# Reading a nanobody interface with BCL10, one mutation at a time

Target, B-cell lymphoma/leukemia 10 (BCL10): MEPTALSLTEEDLTEVKKDALENLRVYLCEKIIAERHFDHLRAKKILSREDTEEISCRTSSRKRAGKLLDYLQENPKGLDTLVESIRREKTQNFLIQKITDEVLKLRNIKLEHLKGKAS

Starting nanobody: EVQLVESGGGLVQPGGSLTLSCAASGSTFSSYNMAWYRQAPGKKRELVAEIFSELLIVYMDSVKGRFTISRDNAKNSVYLQMNSLRAEDTAVYYCAAISPSRYDEEPDHWGQGTLVTVSS

A model of the two together, with the target as the first chain:
């Protein structure tokens, strides 16, 4: 039987994106203003009204951003939809490149790990 | 220096499909984020899709699910597959290259544009 070419599953890619958000947590909490993304994230069904209320109850911008990231990490489309929201807002596009670099880094690390195990 | 040349525009019936292509010249193609913009008569140029990586792509809402952006770094090319075309998709479509380090959204390089007309 021919060996299957190694590639990341959808679950692997979801985990890569979740890990990217966690690795960037301190940086994103410092830069993201959570409330600016509520309308887009609600429209895309990433957040509910109740979720936005929970986030808004945090007492600082950093804590609100942290709670937002918690919700995004629980949704397979969370990171992608955040990136859409950042691009639409237009003032912090540099965040997208930081996120992209981390996702690619973690994807490559995961591929190399799988490649080493399969040899 | 990057130069961008679009092709594939034309006249198509509503519900039809077109594939736009953008060929880039220059040795640094892979270092740019690539995008498609469009400009309809009397309107401002607007972002249609931007590909940051194969894992991170942004679409404008009205085209999501109908349009697909892709890139082939080996061929220095970016593509826009347009399905289920509507009259409101009629515009000049521009390929754009965006430096990853820019704080603003303005592309570094633009193509000449290719006209897409969707008419019943």
């Amino acid at each position: 039987m021919e060996p299957t070419a190694l590639s990341l599953t959808e679950e692997d890619l979801t985990e890569v994106k979740k890990d990217a958000l966690e690795n960037l947590r301190v940086y994103l909490c410092e830069k993201i203003i959570a409330e600016r993304h509520f309308d887009h994230l609600r429209a895309k069904k990433i957040l509910s009204r109740e979720d936005t209320e929970e986030i808004s109850c945090r007492t600082s911008s950093r804590k609100r951003a942290g709670k937002l990231l918690d919700y995004l990490q629980e949704n397979p489309k969370g990171l992608d939809t955040l990136v859409e929201s950042i691009r639409r807002e237009k003032t912090q596009n540099f965040l997208i490149q930081k996120i992209t670099d981390e996702v690619l880094k973690l994807r490559n690390i995961k591929l190399e790990h799988l490649k080493g195990k399969a040899s | 220096e990057v130069q961008l040349v679009e092709s594939g525009g034309g006249l198509v019936q509503p519900g039809g499909s077109l594939t736009l292509s953008c060929a880039a010249s220059g040795s640094t193609f892979s270092s740019y984020n690539m995008a498609w913009y469009r400009q309809a008569p009397g309107k401002k140029r607007e972002l249609v899709a931007e590909i940051f990586s194969e894992l991170l792509i942004v679409y404008m809402d009205s085209v999501k699910g109908r349009f697909t952006i892709s890139r082939d770094n080996a061929k220095n090319s970016v593509y826009l597959q347009m399905n289920s075309l509507r009259a409101e998709d009629t515009a000049v479509y521009y390929c754009a290259a965006i430096s990853p380090s820019r704080y603003d959204e303005e592309p570094d390089h633009w193509g000449q544009g290719t006209l897409v007309t969707v008419s019943s």

The site on the target is mostly helical. It has a nonpolar surface that includes V83, I96, I99, V103 and L104, charged residues such as E84, R87 and R107, and a loop from K90 to Q92. Numbering runs sequentially along each chain and follows no antibody scheme.

All structures and binding effects here are model predictions, and experiments could show something different. Each round makes one mutation in the nanobody and compares it with the reference, the best design so far.

## 1. D104L

D104, in the binder's CDR3 loop, only grazes target N93. What happens when nonpolar leucine replaces this acid?

Result: The mutation is predicted to be very harmful, and the starting design remains the reference. The model cannot place the variant with confidence. So faint an original contact does not explain the loss.

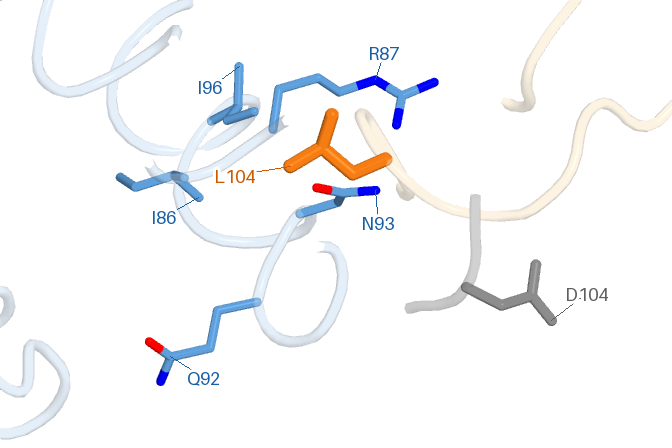
D104L overlaid on the reference pose near target R87 and N93, with the old side chain gray, the new one orange and target residues blue. Throughout, dashed lines are the polar contacts of just the one model drawn; only those that persist from model to model count as bonds in the text.

## 2. Y103D

The CDR3 residue Y103 rests against target F94. How does a small, charged aspartate compare with the aromatic ring?

Result: By the model, this variant is more likely to bind, and it becomes the reference. D103 still touches F94, and its backbone hydrogen-bonds to the backbone of target T91, Q92 and N93. Binder E105 shifts its packing from target K90 to R87 and N93. The smaller residue may let the two backbones approach each other.

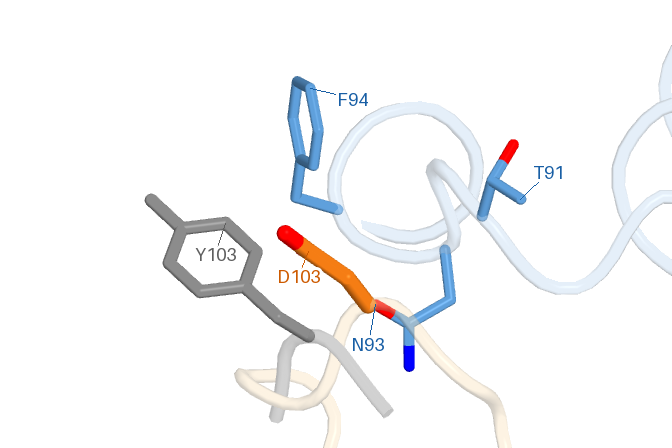
Y103D with target T91, N93 and F94.

## 3. V58Y

V58, in CDR2, lies against target E84. What does a large tyrosine do here?

Result: It is predicted to be harmful, so valine stays. Y58 reaches target R87 as well as E84, but binder D103 loses contact with target F94. The ring's bulk may shift the binder.

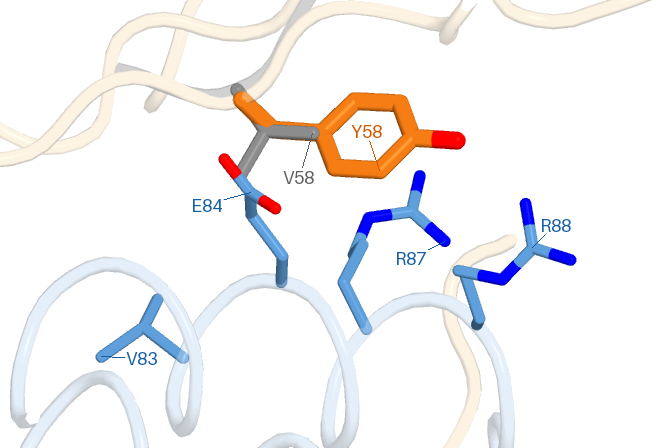
V58Y with target V83, E84, R87 and R88.

## 4. V58I

What if the same valine, still against target E84, grows by one carbon to isoleucine?

Result: The model predicts a helpful change, and I58 joins the reference. It touches target E84 and R87, while binder L47 loses its R87 contact. Tyrosine reaches the same pair, so the advantage probably lies in isoleucine's compact, branched shape.

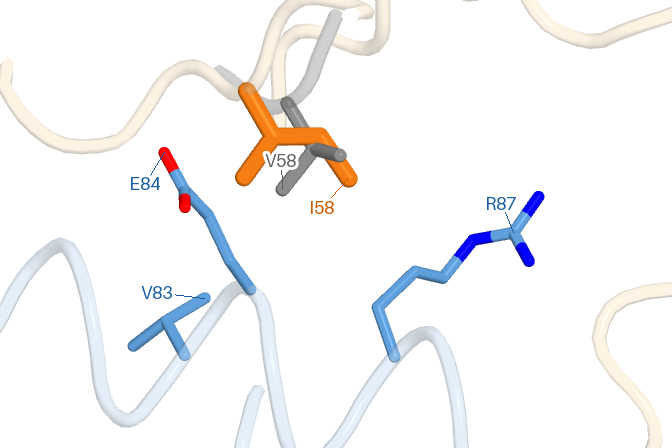
V58I with target V83, E84 and R87.

## 5. L55G

L55, in CDR2, nestles against target V103 and R107, and its backbone hydrogen-bonds to target K17. What follows when glycine removes the side chain?

Result: Binding becomes far less likely, by the model, and leucine stays. No reliable complex emerges. Glycine probably gives up nonpolar packing and loosens the loop.

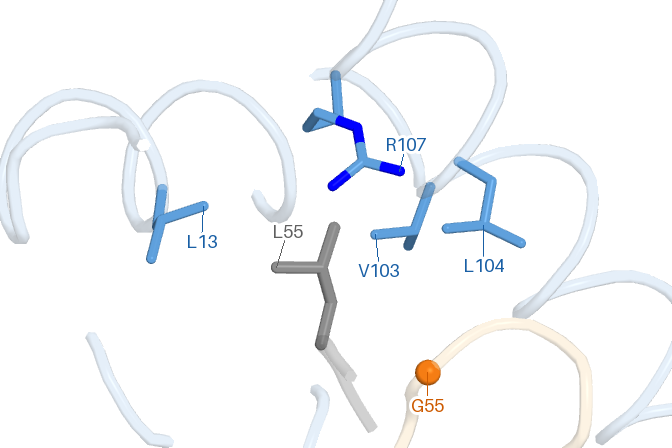
L55G overlaid on the reference pose, with target L13, V103, L104 and R107.

## 6. S53F

The small CDR2 residue S53 touches target L104. How does phenylalanine fare beside that nonpolar neighbor?

Result: The prediction is strongly harmful, so serine is kept. The binder's placement becomes uncertain, perhaps because there is too little room for a ring.

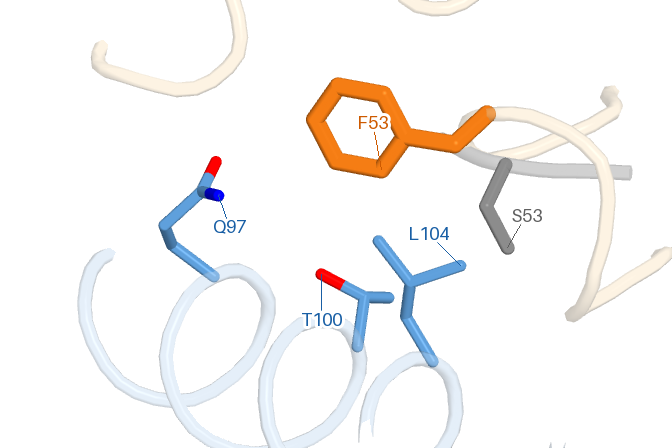
S53F with target Q97, T100 and L104.

## 7. E54K

E54, in CDR2, forms a salt bridge with target R107. What is the effect of reversing its charge with lysine?

Result: The variant is less likely to bind, by the model, and is set aside. K54 finds no lasting partner, although binder L56 gains contact with target L79. Losing the attraction to R107 is the likely cost.

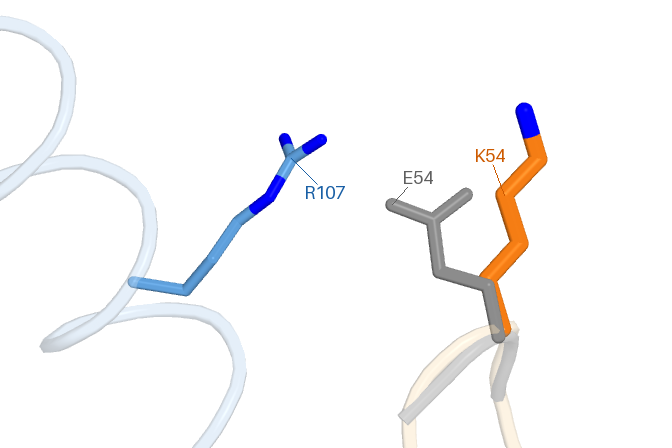
E54K with target R107.

## 8. D103F

In the current reference, CDR3's D103 only brushes target K90, T91, N93 and F94. How does phenylalanine compare?

Result: It is predicted to be very harmful, and aspartate stays. F103 lies against target F94, binder D104 gains a backbone hydrogen bond to target N93, and binder E105 trades N93 packing for a salt bridge with target K90. These contacts do not explain the loss, but both aromatic residues tried here trail aspartate, suggesting that the loop prefers something small and polar.

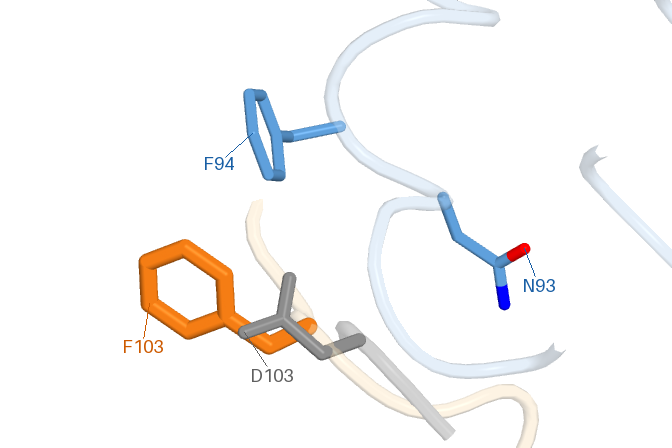
D103F with target N93 and F94.

## 9. E50S

E50, in CDR2, lies alongside target R87 and forms a salt bridge with it. What does a short, neutral serine do in its place?

Result: The model rates binding much less likely, so the reference keeps E50. It finds no convincing arrangement for the complex. Serine presumably lacks both the reach and the charge to hold the arginine.

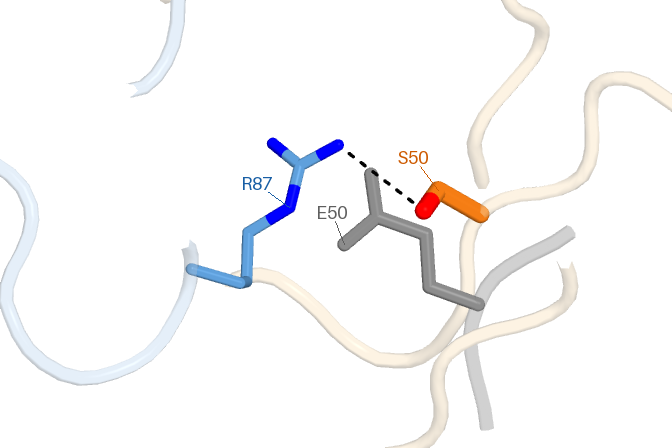
E50S with target R87.

## 10. E54F

Suppose binder E54, the salt-bridge partner of target R107, becomes phenylalanine. How does an aromatic ring serve?

Result: A very harmful effect is predicted, and glutamate stays. The variant has no dependable docked position. Rings can stack against arginine, but here that apparently cannot replace the charge pair.

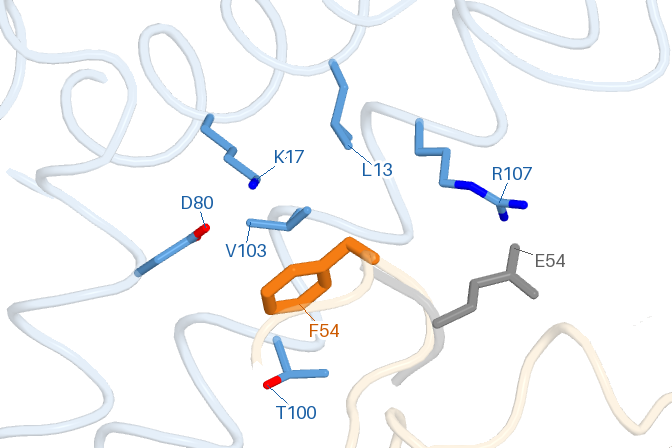
E54F with target L13, K17, V103 and R107.

## 11. I58E

Binder I58 contacts both target E84 and R87. What happens with a glutamate beside these opposite charges?

Result: This variant is far less likely to bind, by the model, and I58 is retained. Its placement is unresolved. Repulsion from E84 and lost nonpolar packing may outweigh any attraction to R87.

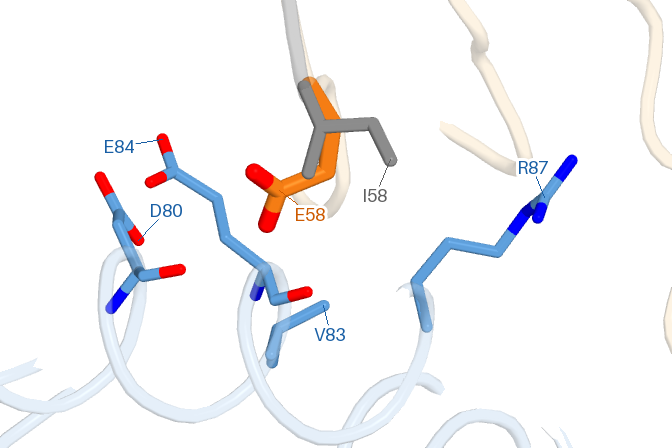
I58E overlaid on the reference pose, with target D80, V83, E84 and R87.

## 12. E105G

E105, in CDR3, touches target R87 and N93 and makes a salt bridge with R87. What comes of cutting it back to glycine?

Result: The mutation is predicted to be helpful and is carried into the reference. G105 hydrogen-bonds to R87 through its backbone. Binder L47 regains target R87, binder L56 meets target L79, and binder D103 pairs backbones with target N93 again. Glycine's small size and flexibility may let the loop settle closer, while binder E50 still supplies a countercharge for R87.

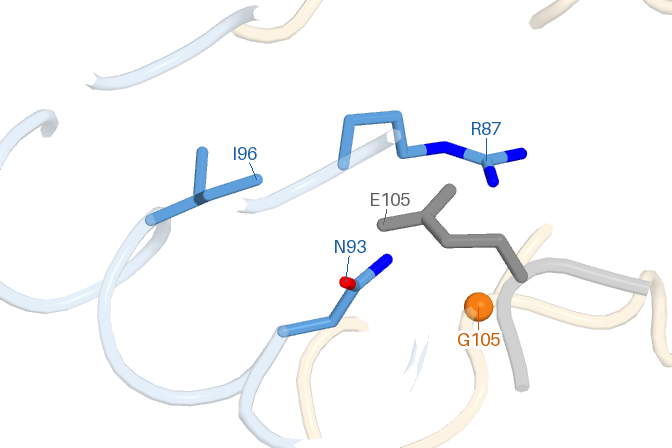
E105G with target R87, N93 and I96.

## 13. I98W

I98, in CDR3, makes only glancing contact with target R87. How does the much larger tryptophan fare?

Result: By the model, it makes binding much less likely, so isoleucine stays. W98 presses against target R87 and N93, while binder L47 loses R87. The ring may crowd the existing arrangement around the arginine.

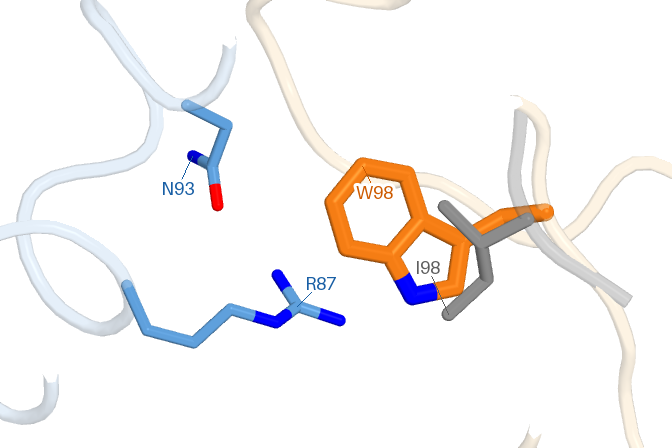
I98W with target R87 and N93.

## 14. E54T

Binder E54 still pairs with target R107. What about threonine, which is polar but shorter and uncharged?

Result: Threonine is predicted to be very harmful, and the reference stands. The model settles on no trustworthy complex. All three replacements remove the negative charge, pointing to the salt bridge, though the contacts do not explain why lysine costs least.

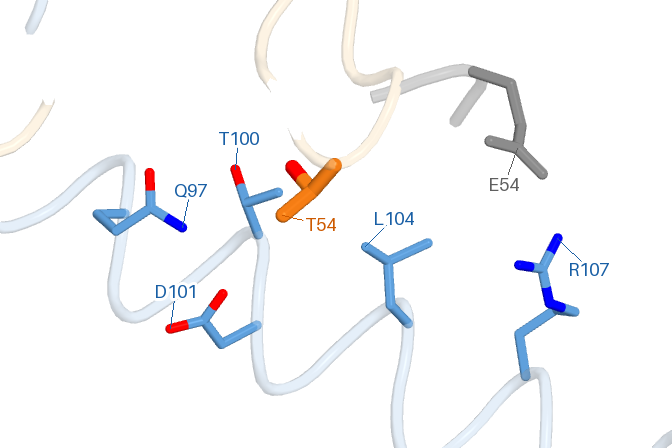
E54T overlaid on the reference pose, with target T100, L104 and R107.

## 15. P100Q

P100, in CDR3, sits against target Q97. What happens when flexible glutamine replaces rigid proline?

Result: The swap is predicted to be harmless but brings no clear gain, so proline stays. Q100 keeps the Q97 contact, and binder N33 gains a hydrogen bond to that same target residue. Proline's ring seems dispensable here.

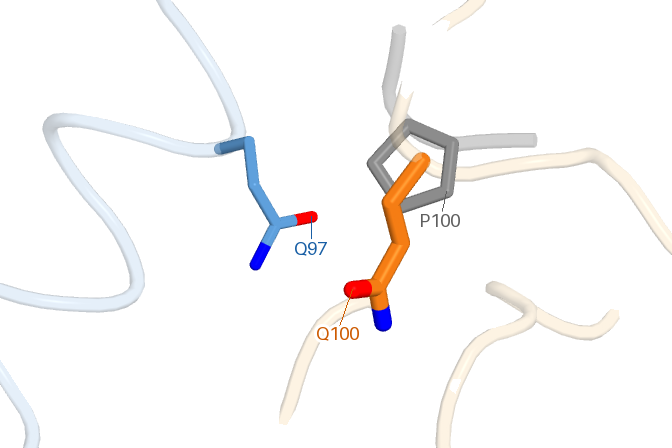
P100Q with target Q97.

## 16. S53P

Binder S53 remains beside target L104. How does proline, compact and cyclic, suit this spot?

Result: The model finds the variant far less likely to bind, and serine stays. The complex is poorly defined. Proline restricts the backbone and removes its amide hydrogen, so this position may need an unconstrained backbone as well as a small side chain.

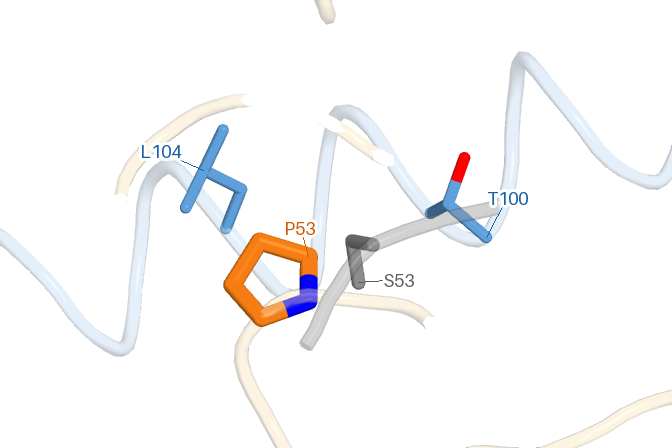
S53P with target T100 and L104.

## 17. L55G

With G105 in the reference, binder L55 touches target L13, V103 and R107 and keeps its backbone hydrogen bond to target K17. How does glycine fare in this setting?

Result: Once more it is predicted to be very harmful, and L55 is kept. The binder again cannot be placed reliably, suggesting that leucine's packing matters with either version of CDR3.

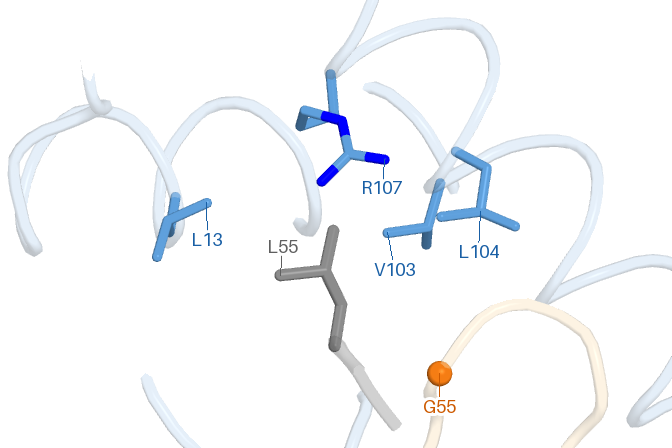
L55G overlaid on the reference pose, beside target L13, V103, L104 and R107.

## 18. F52Q

F52, in CDR2, lies against target V83 and I96. What does polar glutamine do there?

Result: Binding is much less likely, by the model, and phenylalanine stays. No clear binding position emerges. An amide is probably a poor substitute for a ring against two nonpolar side chains.

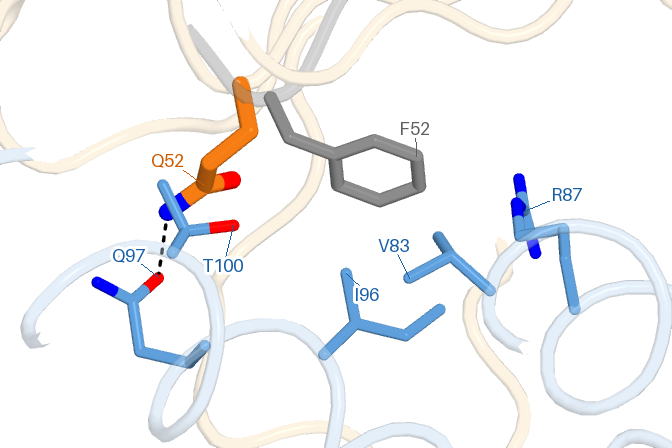
F52Q with target V83, R87 and I96.

## What this target wants from a binder

The best design overall carries Y103D, V58I and E105G, and by the model it is far more likely to bind than the start.

Final nanobody: EVQLVESGGGLVQPGGSLTLSCAASGSTFSSYNMAWYRQAPGKKRELVAEIFSELLIIYMDSVKGRFTISRDNAKNSVYLQMNSLRAEDTAVYYCAAISPSRDDGEPDHWGQGTLVTVSS

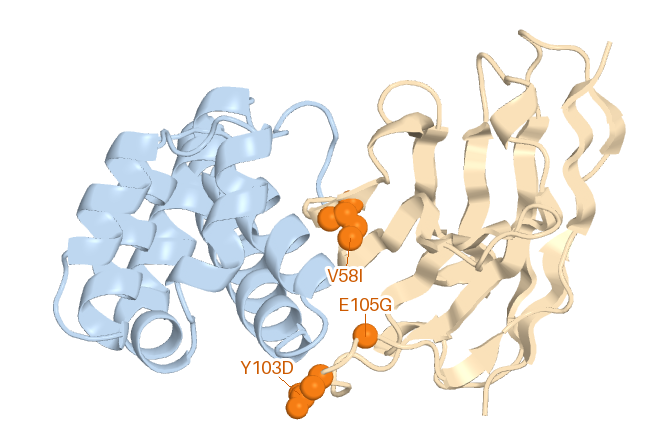
The final complex, with the target pale blue, the binder pale orange and the side chains that differ from the start as orange spheres.

The predictions favor a CDR2 that combines nonpolar packing with well-placed acids. Binder F52 covers target V83 and I96, binder L55 meets target L13 and V103, and binder E50 and E54 pair with target R87 and R107, respectively. Position 58 does best with a medium, branched nonpolar side chain, and position 53 with small serine. Binder Y37, L47, L56, D61, K64 and E106 also contact the target, but no round tests them.

In CDR3, the predictions favor small residues that allow backbone hydrogen bonds: aspartate at 103 against target Q92 and N93, and glycine at 105 against target R87. They prefer aspartate to leucine at 104 and accept either proline or glutamine at 100.

They disfavor aromatic bulk at binder positions 53, 58, 98 and 103, proline at 53, glutamate at 58, and the loss of the acids at 50 and 54 or the nonpolar side chains at 52 and 55.